Interviewer: The target is a PD(D/E)XK endonuclease domain-containing protein from Stanwilliamsviridae: MDRKTKGRLGELKVLAHLTELGYELYTPFADNSKFDVVAYKNGLLSRVSVKFTSEKTRNGKSWSVTIKQVSRRNDGAVKVDRFDHNAYDILAVYIGPEDRVVLVPTSSFTATTALTIPVMEGDLQV

The starting design is a 65-residue minibinder: QYRLTEEQKEYILALIEESGVELSDDLVQNAFTVYRIFADRNGLDDAEVDNYAEDEVKAFIAMVQ

Folding the sequences together gives this model.
Amino acid sequence: MDRKTKGRLGELKVLAHLTELGYELYTPFADNSKFDVVAYKNGLLSRVSVKFTSEKTRNGKSWSVTIKQVSRRNDGAVKVDRFDHNAYDILAVYIGPEDRVVLVPTSSFTATTALTIPVMEGDLQV
Amino acid sequence: QYRLTEEQKEYILALIEESGVELSDDLVQNAFTVYRIFADRNGLDDAEVDNYAEDEVKAFIAMVQ
Repeated sequence: MDRKTKGRLGELKVLAHLTELGYELYTPFADNSKFDVVAYKNGLLSRVSVKFTSEKTRNGKSWSVTIKQVSRRNDGAVKVDRFDHNAYDILAVYIGPEDRVVLVPTSSFTATTALTIPVMEGDLQV
Repeated sequence: QYRLTEEQKEYILALIEESGVELSDDLVQNAFTVYRIFADRNGLDDAEVDNYAEDEVKAFIAMVQ
């Protein structure tokens, strides 16, 4: 599965999850919007950043989530946009191998390049 | 590998109850994961994660109410 398809799958999984949780969802009209989705519930609007991961950390105990955005300019130069905690309220991570969405408050972390999420254990499933 | 103890699970459930917010089973599981994310970041190998991830769990509860 290529990177564009993974990103689309992650977004669709997050939208379905938020819908099941009772959020009303609004997608940006503009293709270059900063937000992936805006979620409304109980009088609160939440700006959502959607990320996908399928890669574990080196020790295999956590999922590695890249939260920076890396792109190429027309001249071939690499542009890195660090995660902007003031632009989002929710980091929504779809973990492909676990088929699981994890919601993380953006106020809870200061990392701008990556986050790790522990691999699901059986005691979390019961 | 970090795992929640039963005492930690009971503590997180008590935080949810004290908040007055009713969370679905899926959101309770998410709250456990939020605790693990931030407890694991602190490099803890056992159940001595007293209160370091409490604020993060409270933020999650407020976020999803």

Where does it sit?

Designer: Its second and third helices lie against the target's strand from Arg100 to Pro105, reaching Ile117, Pro118, Leu21 and Ser108 as well. Every structure and outcome here is computed, not measured.

Interviewer: The first round makes L27D and R36E. Binder Leu27 rests on target Leu21, while binder Arg36 lies against Pro118 and hydrogen-bonds to the Val119 backbone. Rate the pair as positive, negative or null for affinity.

Designer: Strongly negative, the model predicts, with no reliable placement of the binder. Aspartate probably suits a leucine neighbor poorly, but either change could be responsible. The starting design remains the running best.

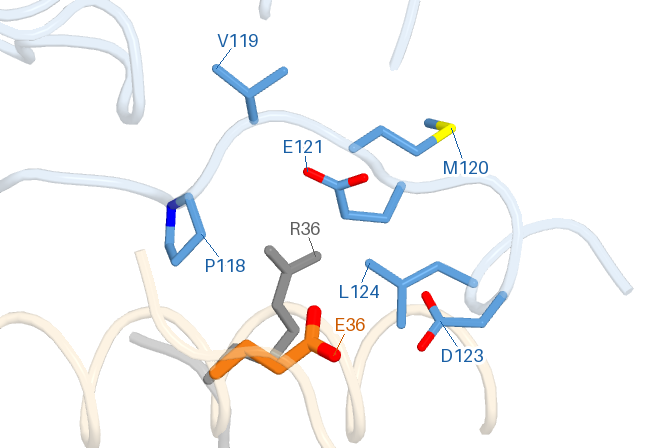
R36E overlaid on the earlier pose near target Pro118, Val119 and Glu121, with the old side chain gray, the new one orange and target residues blue. The close-ups each come from a single predicted structure, whose polar contacts are dashed; the description keeps to bonds found in a majority of the models.

Interviewer: Next, K9R and R36W. Binder Lys9 grazes target Asp123, and Arg36 has those same partners. Is binding impaired?

Designer: Yes, impaired in the prediction. Trp36 keeps Pro118 but lacks the Val119 bond, and Arg9 brushes Gln125. The binder shifts, and its Thr33 loses a bond to target Arg100. The missing bonds may explain the decline.

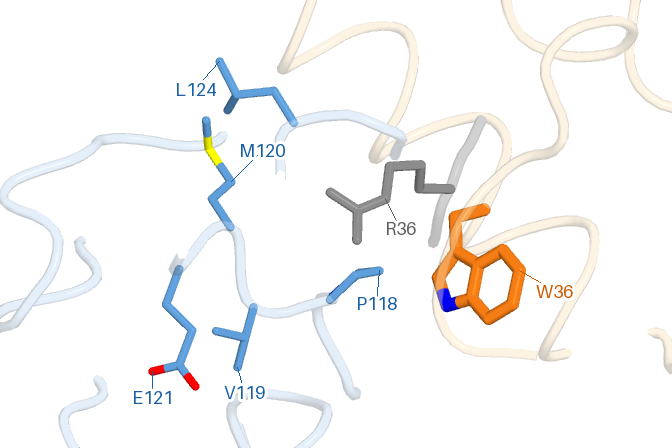
R36W beside target Pro118 and Val119.

Interviewer: Take Q1Y with E56P. Binder Gln1 skims target Lys61 and Glu121, and binder Glu56 leans on Ser108. Do they leave binding unchanged?

Designer: No, predicted binding falls sharply, and no dependable pose emerges. Proline lacks the backbone hydrogen a helix needs, so it may disrupt the third helix, though the tyrosine could contribute.

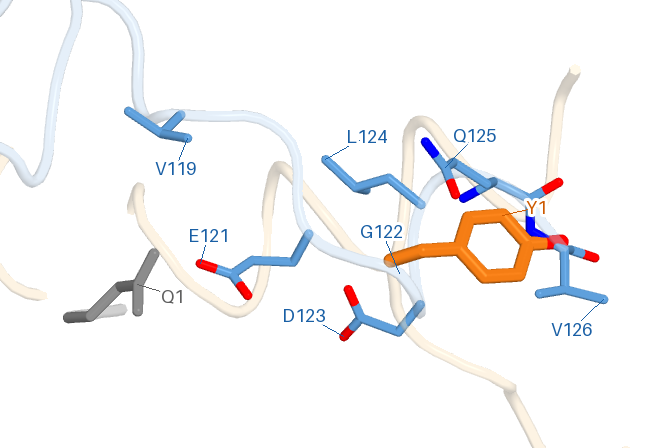
Q1Y overlaid on the earlier pose near target Glu121 and Asp123.

Interviewer: Binder Asp25, in the second helix, has no consistent target partner. How would you rate D25K?

Designer: Strongly negative, as modelled. Lysine finds no partner either, but the binder moves, losing contacts with target Val119 and Phe109. Aspartate often stabilizes the start of a helix, so the effect may be indirect.

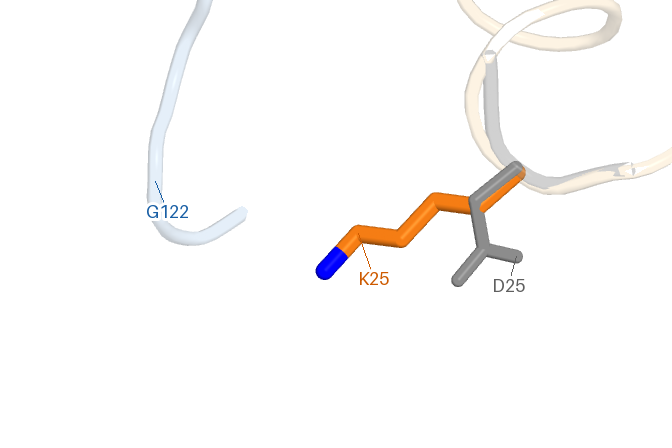
D25K near target Gly122, with the old binder overlaid on the new pose.

Interviewer: Binder Phe32 makes no lasting target contact. Does F32W impair binding?

Designer: Yes, severely, by prediction, leaving the placement uncertain. The contacts don't explain it; perhaps the binder's own fold is sensitive to side-chain shape here.

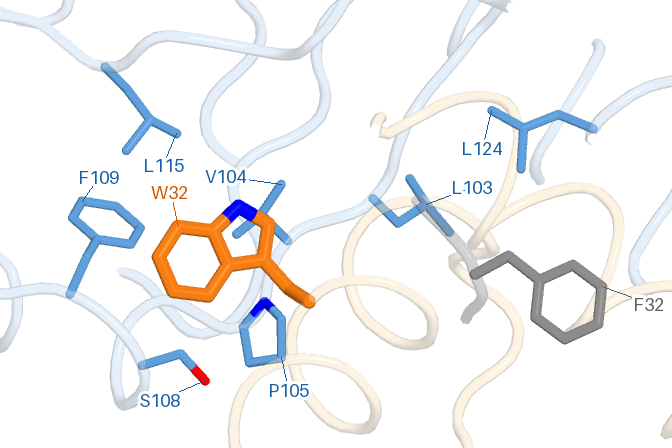
F32W overlaid on the earlier pose near target Pro105 and Leu124.

Interviewer: Now R41L and F60L. Binder Arg41 lightly touches target Ser108, Phe109 and Thr110, while binder Phe60 covers Leu103 and Pro105. Is binding unchanged?

Designer: No, it is expected to drop steeply, with no trustworthy pose. Leucine may cover that hydrophobic patch less fully than phenylalanine, but the two changes can't be separated.

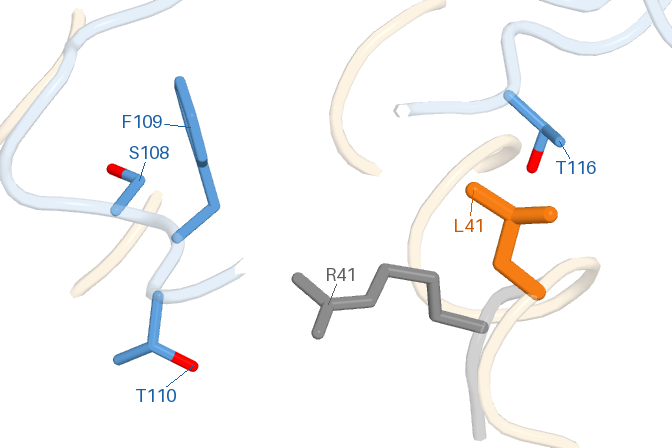
R41L overlaid on the earlier pose near target Ser108, Phe109 and Thr110.

Interviewer: And R41Q alone, replacing that same lightly touching arginine: positive, negative or null?

Designer: Strongly positive for predicted affinity, and it becomes the running best. Gln41 settles against target Phe109. Binder Val34 gains Pro105 and binder Ile37 gains Val104 and Leu115, while binder Phe38 loses its packing on Ser108 and Phe109. A shorter, neutral side chain probably fits this loop better, and its amide can still form hydrogen bonds.

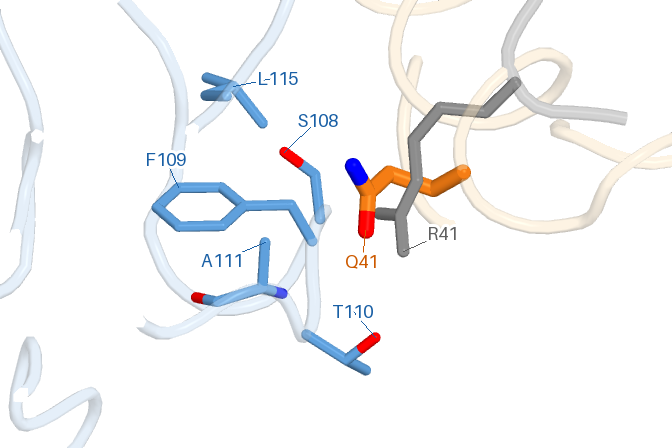
R41Q beside target Phe109, Thr110 and Leu115.

Interviewer: On that design, try R3K and F32V. Binder Arg3 grazes target Glu121, and binder Phe32 now meets Leu124. Is binding impaired?

Designer: Yes, heavily, the model says, and it can't place the binder reliably. Both a larger and a smaller residue at 32 have now accompanied steep declines, suggesting phenylalanine's shape matters, although R3K clouds this case.

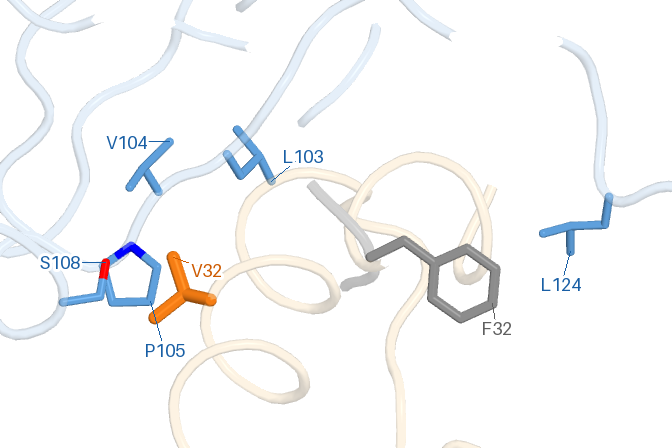
F32V overlaid on the earlier pose near target Pro105 and Leu124.

Interviewer: In the running best, binder Arg36 rests on target Pro118. Does R36E by itself leave binding unchanged?

Designer: No, computed binding goes far down, without a credible pose. An acid near target Glu121 and Asp123 may be unfavorable in this particular arrangement.

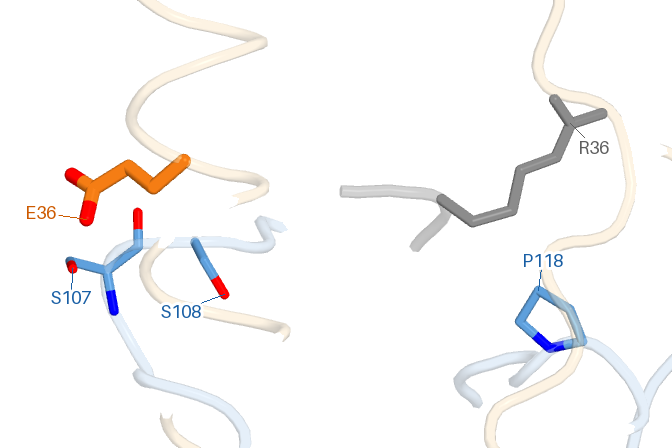
R36E overlaid on the earlier pose near target Pro118.

Interviewer: Rate E17K with F38K. Binder Glu17 has no regular partner, and binder Phe38 now only brushes target Ser108.

Designer: Positive, the model predicts, so both join the running best. Lys17 stays clear of the target, Lys38 just brushes Ser108, and binder Val34 loses Pro105. Those contacts don't explain the gain. Added positive charge might help, but neither change can claim the credit.

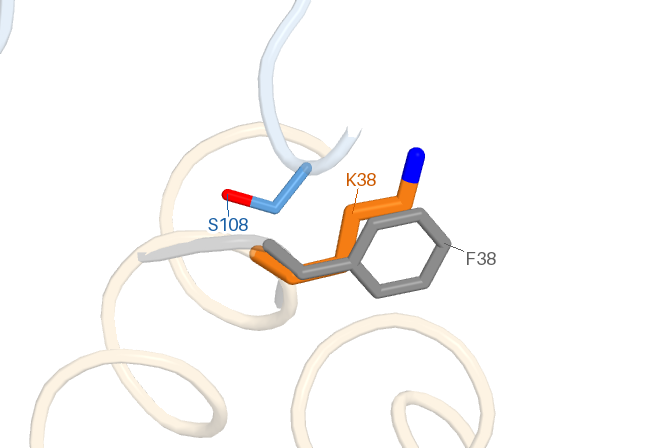
F38K beside target Ser108.

Interviewer: Then D26E and Q41N. Binder Asp26 hydrogen-bonds to target His17, and binder Gln41 to the Thr110 backbone. Is binding impaired?

Designer: No, predicted binding is roughly preserved, and the running best stands. Glu26 only skims His17, while Asn41 meets Leu115 and bonds to both the backbone and side chain of Thr116. Binder Leu4 and Lys9 also reach target Asp123. Gains and losses may cancel, and either amide seems workable at 41.

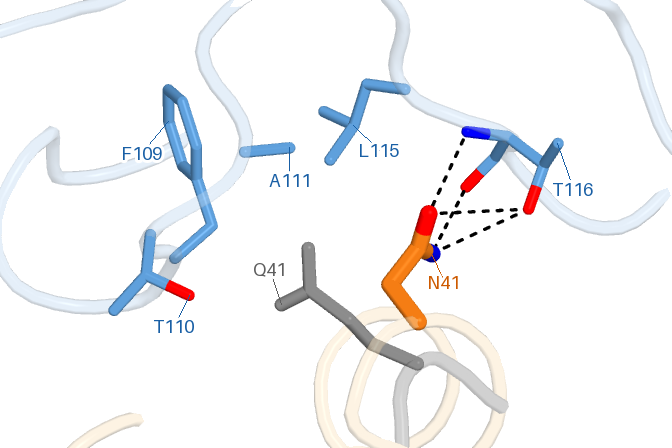
Q41N beside target Thr110, Leu115 and Thr116.

Interviewer: Binder Asp25 now grazes target Val126. Does D25K leave binding unchanged here?

Designer: No, modelled binding goes down. Lysine makes the same faint contact, but binder Gln41 loses its bond to target Thr110. Again the cost appears far from the change, consistent with an indirect effect on the helix.

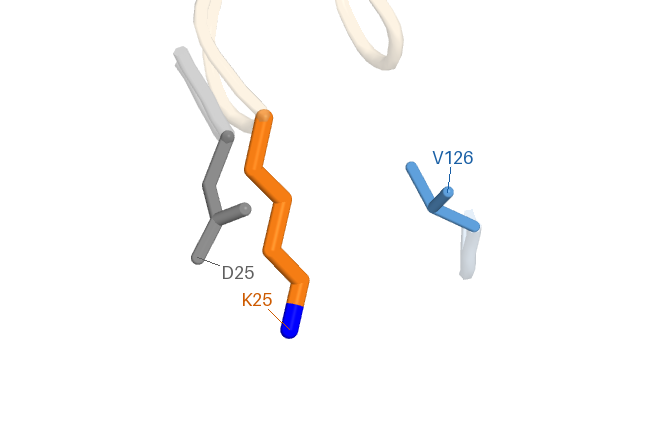
D25K near target Val126.

Interviewer: Binder Tyr2 lacks a stable partner, and binder Ile37 sits on target Val104 and Ile117. Your rating for Y2E with I37Y?

Designer: Strongly negative, by prediction. Tyr37 lies instead against Phe109, Leu115, Thr116 and Pro118, and binder Gln41 loses its Thr110 bond. Glu2 also comes close to the like charge of target Asp123. Either a poorly fitting ring or that repulsion could be the cause.

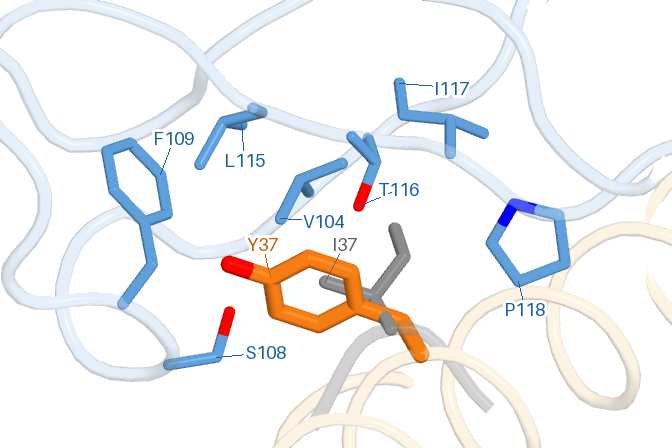
I37Y among target Val104, Phe109, Leu115, Ile117 and Pro118.

Interviewer: What about I37V with F60Q? Binder Ile37 has those same partners, and binder Phe60 rests on target Pro105. Is binding impaired?

Designer: Yes, greatly, as computed, and no convincing pose remains. Valine is shorter and glutamine polar, so both plausibly weaken the hydrophobic contact, in unknown shares.

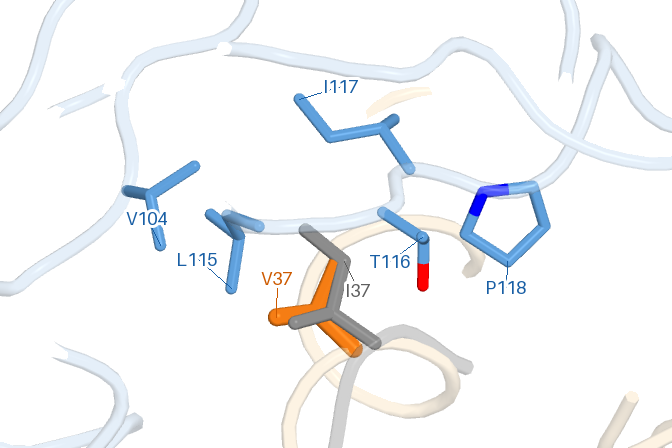
I37V overlaid on the earlier pose near target Val104 and Ile117.

Interviewer: Next come S24T and Q29L. Binder Ser24 has no fixed partner, while binder Gln29 lies against target Met120 and Leu124. Is binding unchanged?

Designer: No, it is predicted to decline. Thr24 stays out of contact, and Leu29 keeps Met120 but trades Leu124 for Arg100. Leucine may suit that charged neighbor poorly, though the threonine could matter too.

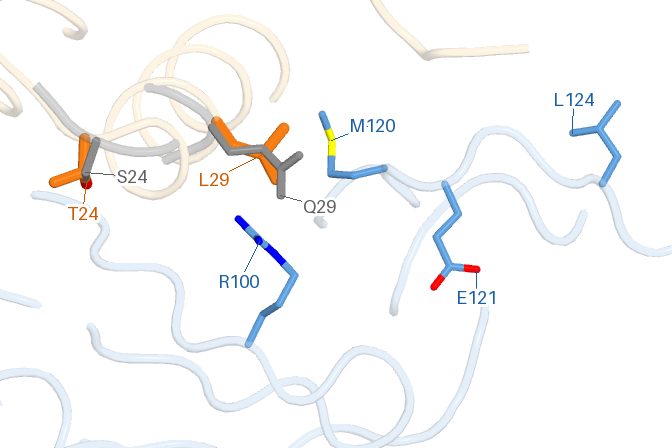
Q29L and S24T, with target Arg100, Met120 and Leu124.

Interviewer: Binder Asn30 nestles against target Val102 and Leu103, hydrogen-bonding to the Leu103 backbone. Rate N30M.

Designer: Strongly negative in the model, with no secure placement. Methionine can't reproduce the amide's hydrogen bonding and needs more room, so the binder probably loses an anchor on the strand.

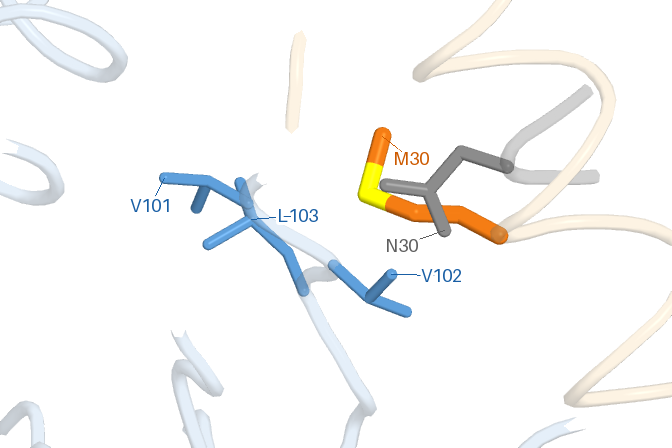
N30M overlaid near target Val101, Val102 and Leu103.

Interviewer: Binder Val64 bonds through its backbone to target Lys41. Does V64Y impair binding?

Designer: Yes, predicted binding is impaired. Tyr64 reaches target Leu21 and some other contacts form, but binder Asn30 loses its packing on Leu103 and binder Ile37 loses Ile117. The ring may win an edge contact at the center's expense.

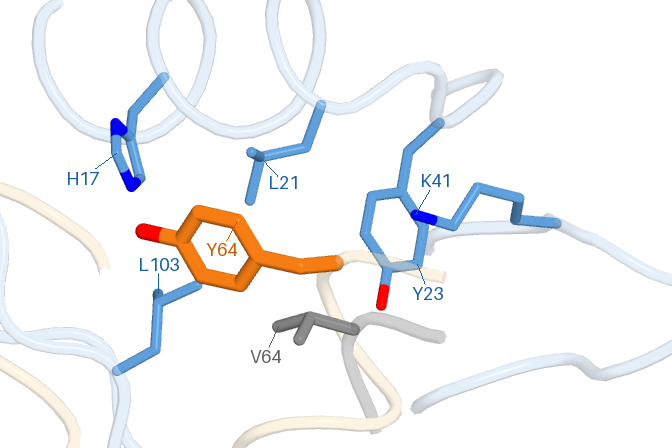
V64Y among target Leu21, Tyr23 and Lys41.

Interviewer: Consider R36E with A59Q. Binder Arg36 now lies on target Pro118, bonds to the Val119 backbone and forms a salt bridge with Glu121. Binder Ala59 rests on Pro105. Do they leave binding unchanged?

Designer: No, predicted binding goes up, and both enter the running best. Glu36 keeps only Pro118, while Gln59 hydrogen-bonds to target Ser107. The pose shifts: binder Gln1 bonds to Thr116, and binder Arg3 meets Pro118 and the Lys61 backbone, while binder Phe60 leaves Pro105. These new contacts may compensate for losing Arg36. R36E fared badly before, but this design also carries Lys17 and Lys38, so A59Q alone can't be credited.

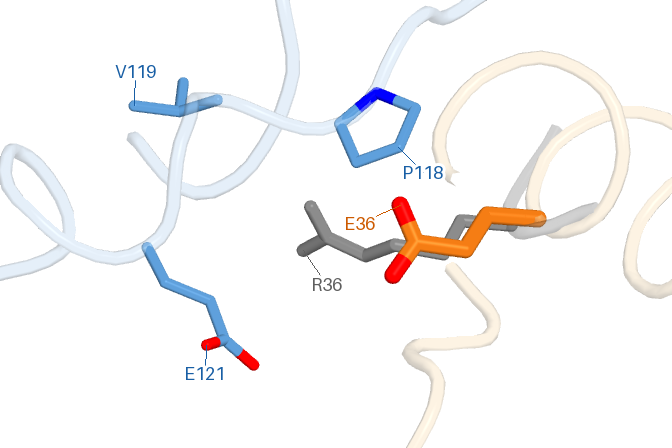
R36E beside target Pro118, Val119 and Glu121.

Interviewer: Which design is best overall?

Designer: That one, carrying E17K, R36E, F38K, R41Q and A59Q. It is predicted to bind far better than the start, with a confidently modelled interface. Its sequence is: QYRLTEEQKEYILALIKESGVELSDDLVQNAFTVYEIKADQNGLDDAEVDNYAEDEVKQFIAMVQ

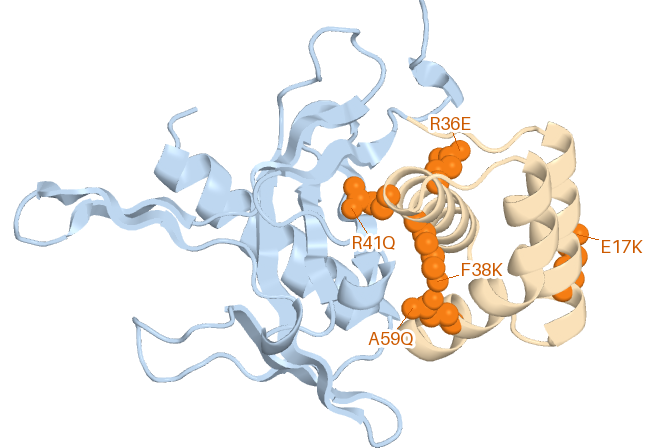
The final complex, with the target pale blue, the binder pale orange and side chains that differ from the start as orange spheres.

Interviewer: What does this target want from a binder?

Designer: The predictions favor a hydrophobic center held by well-placed hydrogen bonds. The best-supported choices are binder Asn30, bonding to the target's Leu103 backbone, and a neutral amide at 41, where glutamine engages target Phe109, Thr110, Ala111 and Leu115.

The favored design also sets binder Ile37 on target Val104 and Ile117, binder Leu27 on Leu21, and binder Met63 on Ile90, Leu103 and Pro105. Polar contacts surround them: binder Thr33 with target Arg100, Gln59 with Ser107, Lys9 with Glu121, and the binder's Gln1 and Arg3 near target Pro118.

The predictions disfavor lysine at binder position 25, methionine at 30, tyrosine at 64 and replacing Phe32. Paired changes suggest keeping Leu27, Ile37 and Phe60, and avoiding proline in the third helix. Glutamate at 36 depends on context: it is favored only in the design that also has Lys17, Lys38 and Gln59.